The target is a bacterial glutaredoxin.

Target sequence: MTVKVYSTKTCPWCVKVKEYLDSLHVAFDEVDVSADREAAMELVKKTKQMGVPVTQIEDRFIVGYDPGSLETCLREAGLL

Starting nanobody, numbered sequentially along the chain: QVQLVESGGGSAQPGGSLRLSCAVSGSDFRVLAAGWFRQAPGKQRELVARIERRDGIINYADSVKGRFTISRDNGWNTVYLQSNSLKPEDSAVYYCNVIADIYDLYLVRSYWGQGTQVTVSS

Predicted structure:
Amino acid sequence: MTVKVYSTKTCPWCVKVKEYLDSLHVAFDEVDVSADREAAMELVKKTKQMGVPVTQIEDRFIVGYDPGSLETCLREAGLL
Amino acid sequence: QVQLVESGGGSAQPGGSLRLSCAVSGSDFRVLAAGWFRQAPGKQRELVARIERRDGIINYADSVKGRFTISRDNGWNTVYLQSNSLKPEDSAVYYCNVIADIYDLYLVRSYWGQGTQVTVSS
Repeated sequence: MTVKVYSTKTCPWCVKVKEYLDSLHVAFDEVDVSADREAAMELVKKTKQMGVPVTQIEDRFIVGYDPGSLETCLREAGLL
Repeated sequence: QVQLVESGGGSAQPGGSLRLSCAVSGSDFRVLAAGWFRQAPGKQRELVARIERRDGIINYADSVKGRFTISRDNGWNTVYLQSNSLKPEDSAVYYCNVIADIYDLYLVRSYWGQGTQVTVSS
């Protein structure tokens, strides 16, 4: 799976990202950073911040709810 | 870091034209898409026009089709919006938007200009 969404259970903006990806019919894995220390550490290492949502598409990361960046990055990866 | 500076705004009469420019500067990035958004007082920001690097596809809001043209130079250092047949309802702050791949940081991010006012008299 080439798309991951780093999230927590009570994150409203994470819900918005997942809804947006669902609307594009893009499959993704969810990673709960509150339950997975290694994932939380990877997120900080890669993005230099601790916040969610973060969407990983192949080797690129999109921080926050950013439909324009999500769509463009998905197209660049051939997933749209 | 990517920086965007809009110019070319101002006042116009109905039926007139303005050419908006967005200077894109910075280092260690690649523009993947660029666009123009606008926001009138009390309204939400709306897409006006967008151009994609990969396939060159251009999208316009229905309200500006046939009147506005988005373009860019070959290096994506400047993005333009040629705004013809202007109407009072086109009055808004126009924002340049760039989607950039920041390859040293493995990030894809949106960047926004400060906005340039367009006012079309009634």

Every structure and binding outcome here is predicted by computation, and none has been measured.

Trial 1. What does L32P do in the nanobody's CDR1?

Prediction: It ranks far worse than the starting design, our first baseline. L32 rests against the target's helical residues T72 and E76, whereas the proline variant cannot be placed on the target with confidence. Proline shortens the side chain and restricts the backbone, and either effect could be responsible.

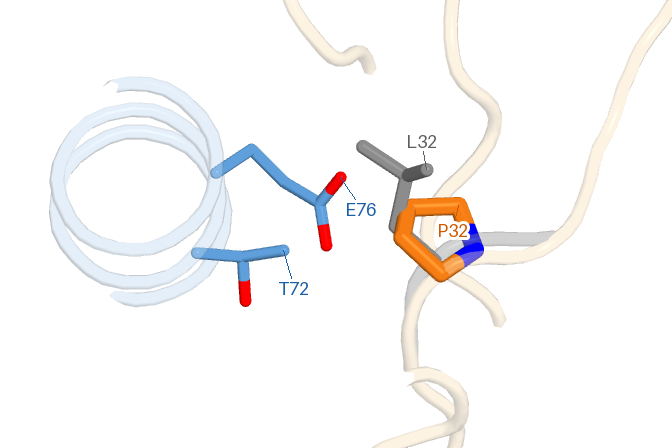
L32P beside target T72 and E76, with the old side chain in gray, the new one in orange and target residues in blue. Each close-up shows one of several predicted models, with close polar atoms joined by dashes; the description keeps to bonds found in a majority of the models.

Trial 2. How does the design respond to R54S in CDR2?

Prediction: The substitution is predicted to be neutral, and the baseline stays. R54 hydrogen-bonds to the backbone of target R75 and E76. Serine gives up those bonds but still lies against E76. Small shifts elsewhere may compensate: the binder's E52 gains a hydrogen bond to target T72, although its L32 leaves E76.

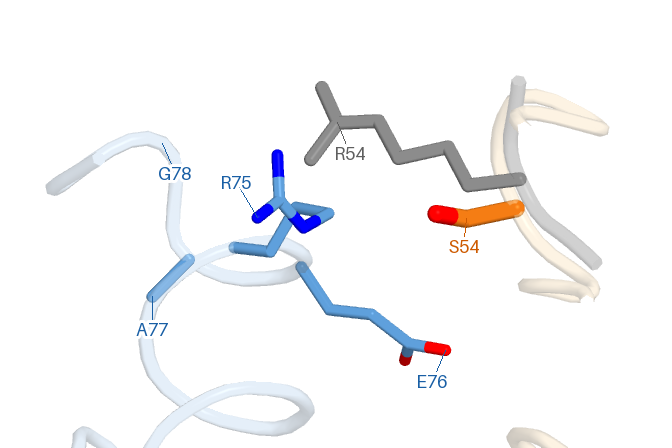
R54S with target R75, E76, A77 and G78.

Trial 3. What follows from L107N in CDR3?

Prediction: It is expected to hurt badly. L107 sits against F61, an aromatic residue on a target strand, and with asparagine no reliable complex emerges. The side chains are similar in size, which suggests that a polar amide is a poor replacement for hydrocarbon on this surface.

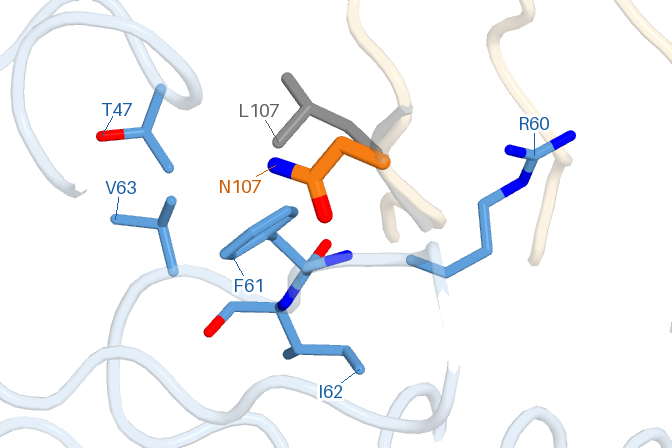
L107N with target T47, R60, F61, I62 and V63.

Trial 4. And Y106N, one position earlier?

Prediction: The ranking is about the same, so Y106 is kept. Tyrosine and asparagine both hydrogen-bond to target F61 from backbone to backbone, which needs no aromatic ring. A few contacts fade elsewhere, including the bond from binder R54 to target R75, at no evident cost. Neighboring positions can thus respond very differently to the same amino acid.

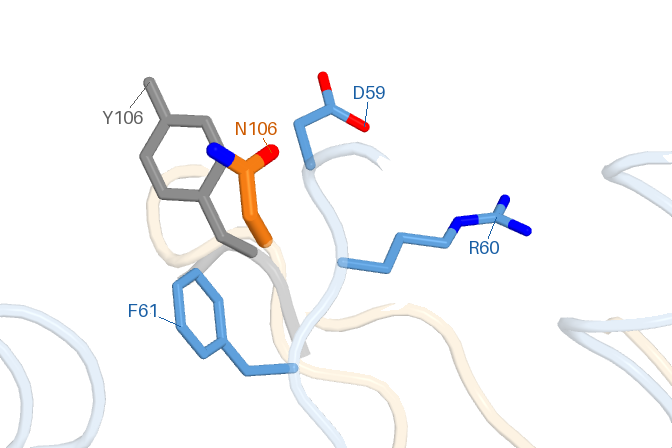
Y106N with target D59, R60 and F61.

Trial 5. What happens with L32W+R54K+S110N, spread across the CDRs?

Prediction: The set is predicted to diminish binding sharply, and the complex becomes too uncertain to read. In the baseline, L32 and R54 meet the target helix around E76, while S110 hydrogen-bonds to target D66 and S69 through both backbone and side chain. Tryptophan or asparagine may be too large, but no single substitution can be blamed.

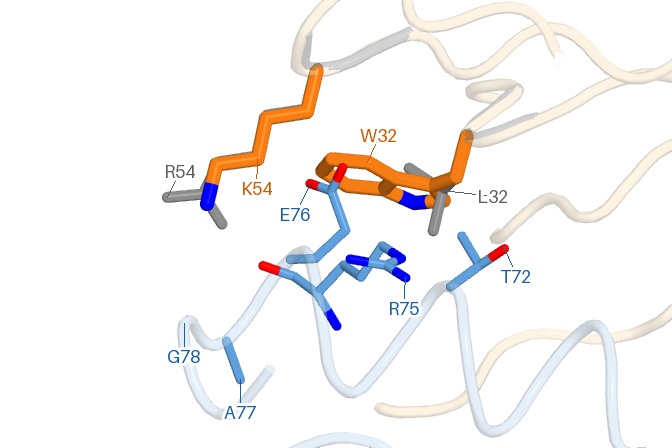
L32W and R54K with target T72, R75, E76, A77 and G78.

Trial 6. How does R54Q+S110H compare?

Prediction: It ranks far worse. Q54 only grazes target R75 and E76. H110 bonds to target D66 but lacks serine's backbone bonds and its link to S69. Binder R50 also loses its bonds to target G68 and T72, and binder V108 leaves S69. Since R54 proved replaceable by serine, the bulky histidine is the likelier cause, though it is not tested alone.

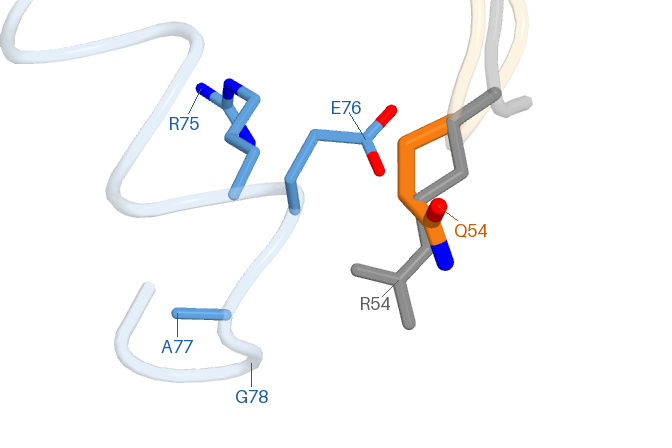
R54Q with target R75, E76, A77 and G78.

Trial 7. What is the effect of D101E in CDR3?

Prediction: It is predicted to boost binding and becomes the baseline. D101 lies against target R60 and forms a salt bridge with it. E101 retains the bridge without the close packing, and binder L105 now meets target K48, while L32 and R54 lose some contact with the target helix. Glutamate's extra methylene may let the charges pair while the loop settles more comfortably.

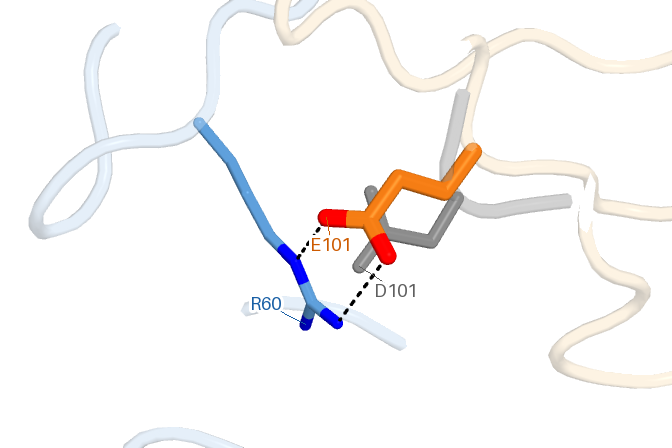
D101E with target R60.

Trial 8. Where does L105T+L107A leave the design?

Prediction: The pair is expected to be strongly deleterious, and it yields no dependable binding mode. In the baseline, L105 leans on target K48, and L107 on T47 and F61. Both replacements remove hydrocarbon, probably leaving this patch poorly covered, although their effects cannot be separated.

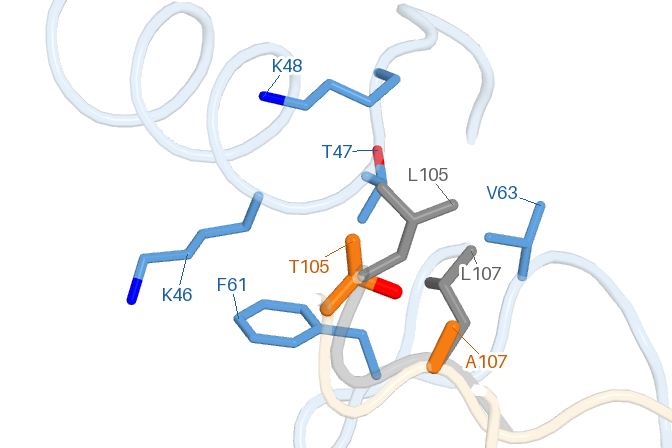
L107A and L105T with target K46, T47, K48, F61 and V63.

Trial 9. What does the added carbon of V108I do in CDR3?

Prediction: The design ranks far worse. V108 nestles among target R60, S69 and C73 and pairs its backbone with F61. Isoleucine keeps most of this but trades S69 for I62, and binder S110 loses its bonds to S69 and its backbone bond to D66. The site seems so snug that a little extra volume displaces the neighboring chain.

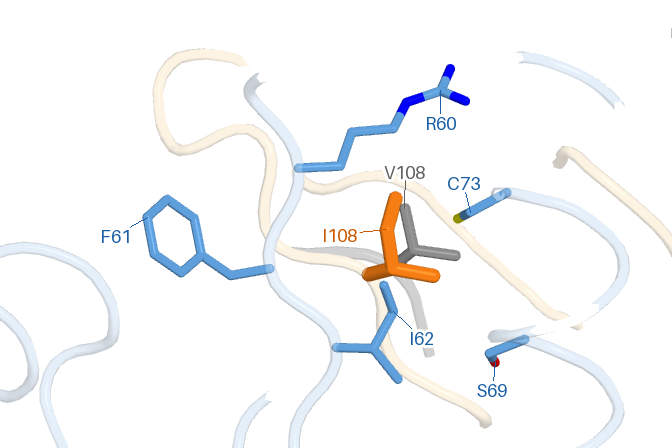
V108I with target R60, F61, I62, S69 and C73.

Trial 10. How does R30F+S110T fare?

Prediction: It is expected neither to help nor to hurt, and it is not carried forward. Phenylalanine removes the positive charge that CDR1's R30 holds near target R60, but finds no lasting contact of its own. T110 reproduces serine's bonds to target D66 and S69, as one might expect from another small hydroxyl side chain.

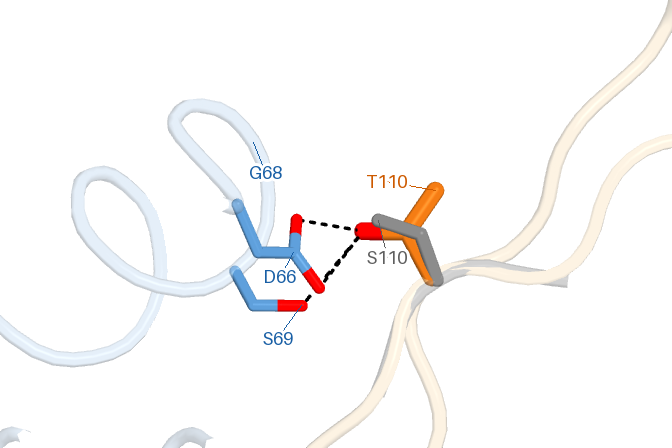
S110T with target D66, G68 and S69.

Trial 11. What about I99F, near the start of CDR3?

Prediction: A large loss of binding is predicted. I99 lies on the target helix at G68, S69 and T72, where glycine's lack of a side chain allows a close approach. With phenylalanine there is no trustworthy placement of the binder, plausibly because the rigid ring cannot fit where isoleucine does.

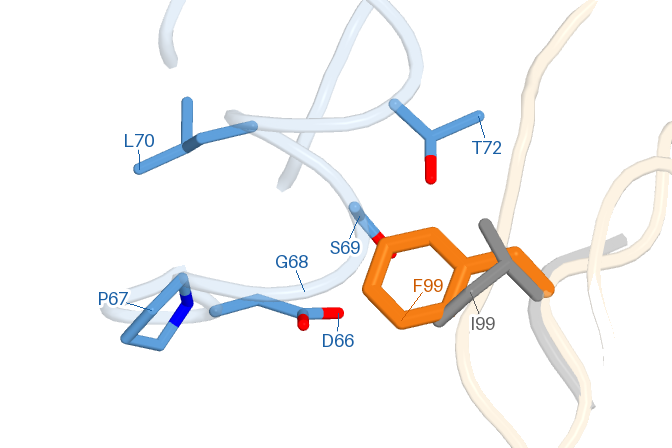
I99F with target D66, P67, G68, S69, L70 and T72.

Trial 12. What comes of L107I+S110T?

Prediction: The pair is predicted to be beneficial and becomes the baseline. I107 stays on target T47 but lets go of F61, so that side-chain contact is apparently dispensable. T110 preserves the bonds to target D66 and S69 and also reaches the S69 backbone, while binder R50 gains a salt bridge to target E71. Both new residues branch at the beta carbon, which may steady an extended backbone, but neither is tested alone.

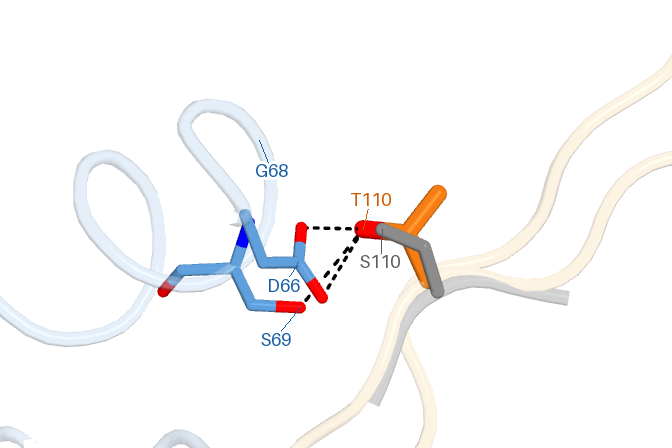
S110T with target D66, G68 and S69.

Trial 13. How does the baseline take R50G+I99L+Y106P?

Prediction: It ranks far worse with them, and no credible complex remains. Glycine cannot make R50's salt bridge to target E71, and leucine alters the shape that I99 presents to the target helix. Y106 touches target K46 and F61 in the baseline, and proline lacks the backbone NH that may sustain its pairing with F61. Any of these could contribute.

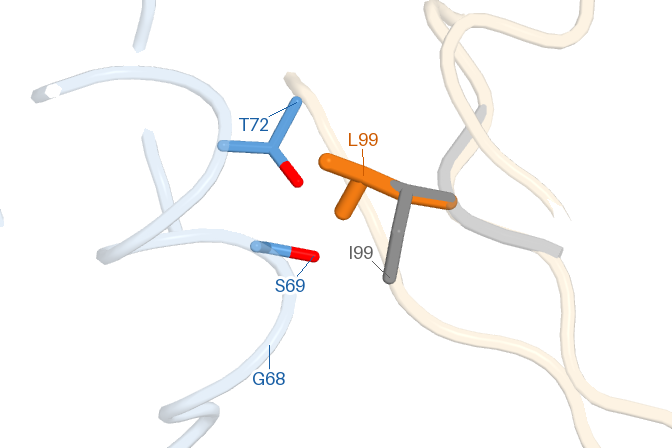
I99L with target G68, S69 and T72.

Trial 14. What is the result of L32E+R54K+I99H?

Prediction: These are expected to hurt greatly, leaving the binder's placement unresolved. L32 and I99 supply the nonpolar contact around target T72, and R54 bonds to the backbone of E76. Polar replacements could spoil that packing, and E32 might be repelled by target E76, but the individual effects are unknown.

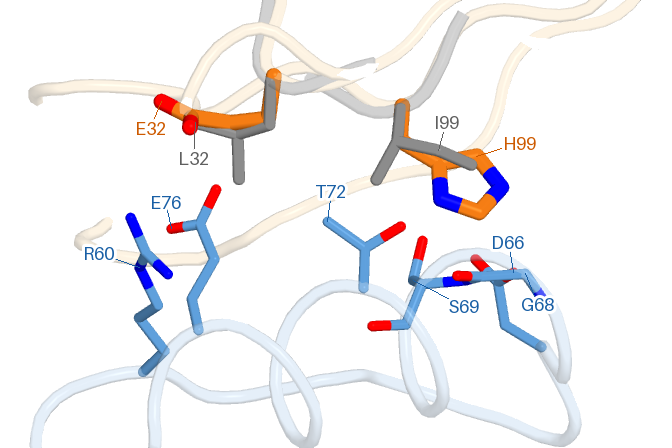
I99H and L32E with target R60, D66, G68, S69, T72 and E76.

Trial 15. And if the substitutions are L32F+I99L+Y106D?

Prediction: This variant also ranks far worse, with no convincing model of the complex. Positions 32 and 99 remain hydrophobic but change shape where they meet the target helix, which hints that hydrophobicity alone is insufficient. However, aspartate also replaces Y106's contact surface with a negative charge near target D59, so the cause stays open.

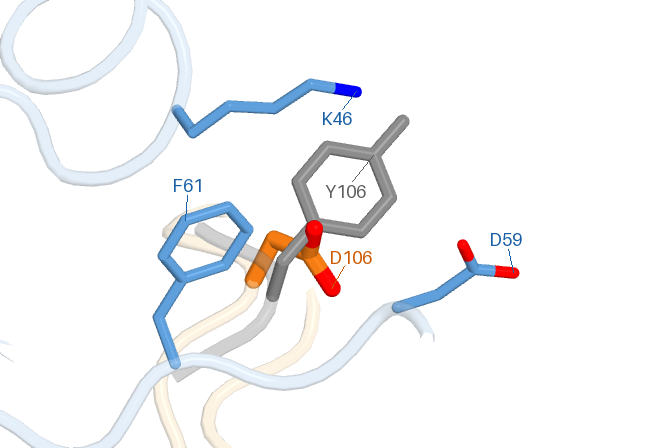
Y106D with target K46, D59 and F61.

Trial 16. What do A33V+E52N+Y106H do together?

Prediction: They are expected to help, and all enter the baseline. V33, like the alanine it replaces, only brushes target T72. N52 gives up E52's faint contact with target T72 and R75. H106 keeps the backbone bond to target F61 without tyrosine's packing on K46 and F61. Binder E101 now lies against target R60, while binder R50 loses its bridge to E71. These contacts do not clearly explain the gain.

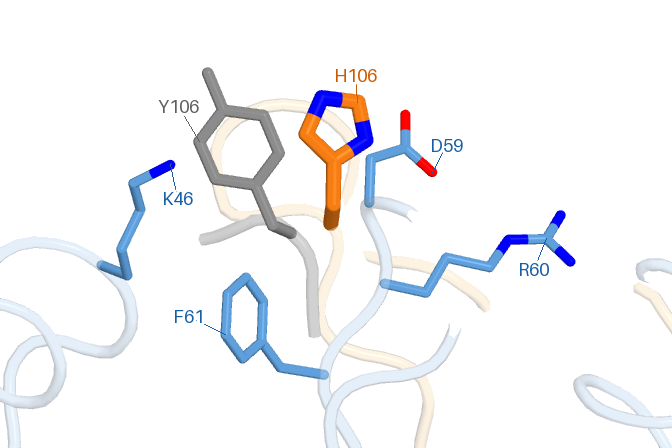
Y106H with target K46, D59, R60 and F61.

Trial 17. How does L105F+H106D+I107T play out along CDR3?

Prediction: It is predicted to diminish binding greatly. Yet F105 still meets target K48, D106 still pairs with F61, and T107 still touches T47. Only binder E101's packing on target R60 disappears, so the contacts explain little. A carboxylate near target D59 or a more polar residue at 107 might be costly even with the contacts in place.

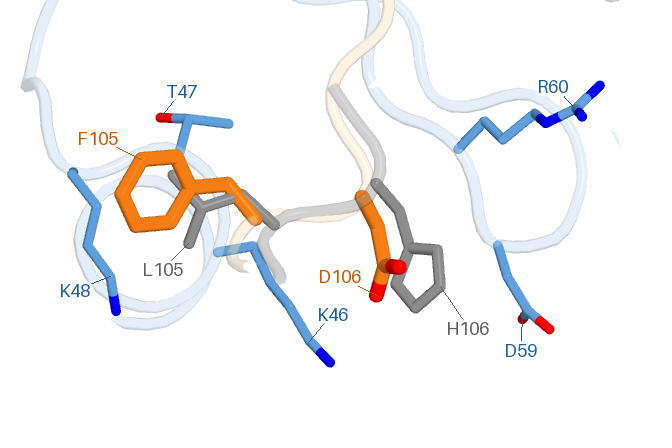
H106D and L105F with target K46, T47, K48, D59 and R60.

Trial 18. What happens with L105V+I107L+V108L?

Prediction: The set is expected to be highly deleterious. V105 scarcely reaches target K48, and L107 moves from T47 to F61 and V63. L108 keeps its backbone bond to F61 but loses target S69, and binder E101 no longer packs against R60. Leucine at 107 served in earlier baselines, so suspicion falls more on the other substitutions, especially as V108I also lost S69.

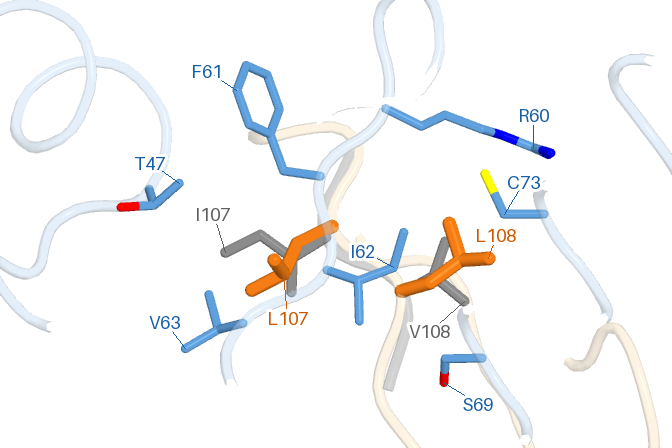
V108L and I107L with target T47, R60, F61, I62, V63, S69 and C73.

Trial 19. Where does R54Y+I99S+L105D lead?

Prediction: It ranks far worse, and the binder shifts on the target. Y54 leaves target E76 to bond with E71 and lie against E71, T72 and R75. S99 swaps isoleucine's packing on G68 and S69 for a bond to D66, and D105 forms a salt bridge with K48. CDR1 gains contacts too, but binder V108 loses its packing on target R60, S69 and C73. The new interactions apparently cannot replace that central fit.

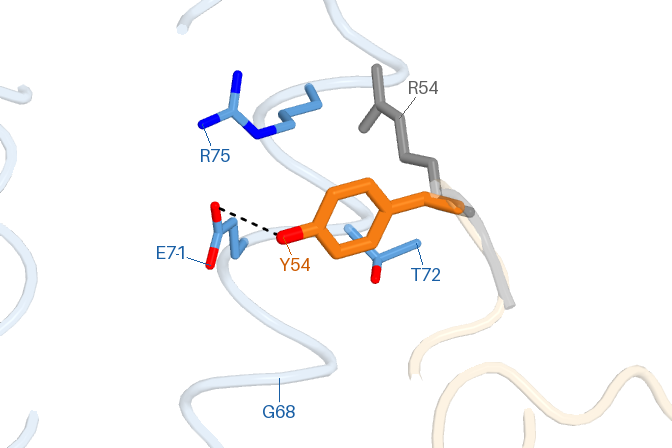
R54Y with target G68, E71, T72 and R75.

The best design overall is the one from trial 16, carrying A33V+E52N+D101E+Y106H+L107I+S110T. It ranks far better than the start, and its interface is predicted with confidence.

Final sequence: QVQLVESGGGSAQPGGSLRLSCAVSGSDFRVLVAGWFRQAPGKQRELVARINRRDGIINYADSVKGRFTISRDNGWNTVYLQSNSLKPEDSAVYYCNVIAEIYDLHIVRTYWGQGTQVTVSS

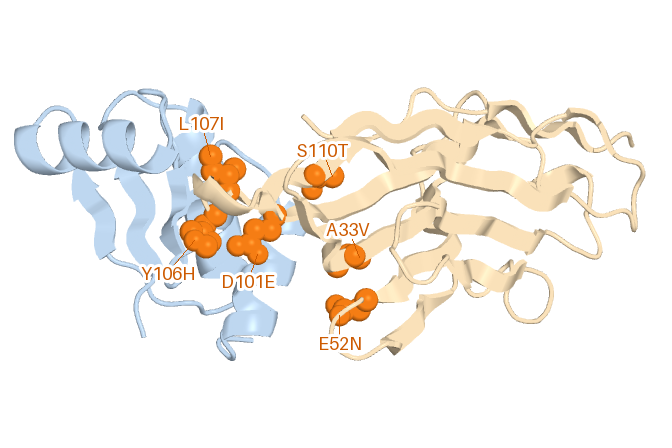
The whole final complex, with the target in pale blue, the binder in pale orange and the side chains that differ from the start as orange spheres.

So what does this glutaredoxin want from a binder? The predictions favor a CDR3 whose backbone pairs with target F61 at positions 106 and 108. Valine suits 108, fitting among target R60, S69 and C73, and both designs with a larger residue there rank far worse. Position 110 favors a small hydroxyl residue, threonine or serine, to bond with target D66 and S69. Glutamate is preferred to aspartate at 101, opposite target R60.

Around this core, the predictions favor aliphatic side chains of particular shapes: I99 on target G68 and S69, L32 on T72, L105 on K48, and isoleucine or leucine at 107 near T47 and F61. There is more freedom at 54, which tolerates serine, and at 106, where tyrosine, asparagine and histidine all serve.

The predictions argue against proline at 32, phenylalanine at 99, asparagine at 107 and isoleucine at 108, each costly on its own. Proline or aspartate at 106, larger residues at 110 and replacements for L105 appear only in poorly ranked combinations, so they call for caution on weaker evidence. Above all, the predictions favor preserving the close fit of CDR3 over adding polar contacts at its expense.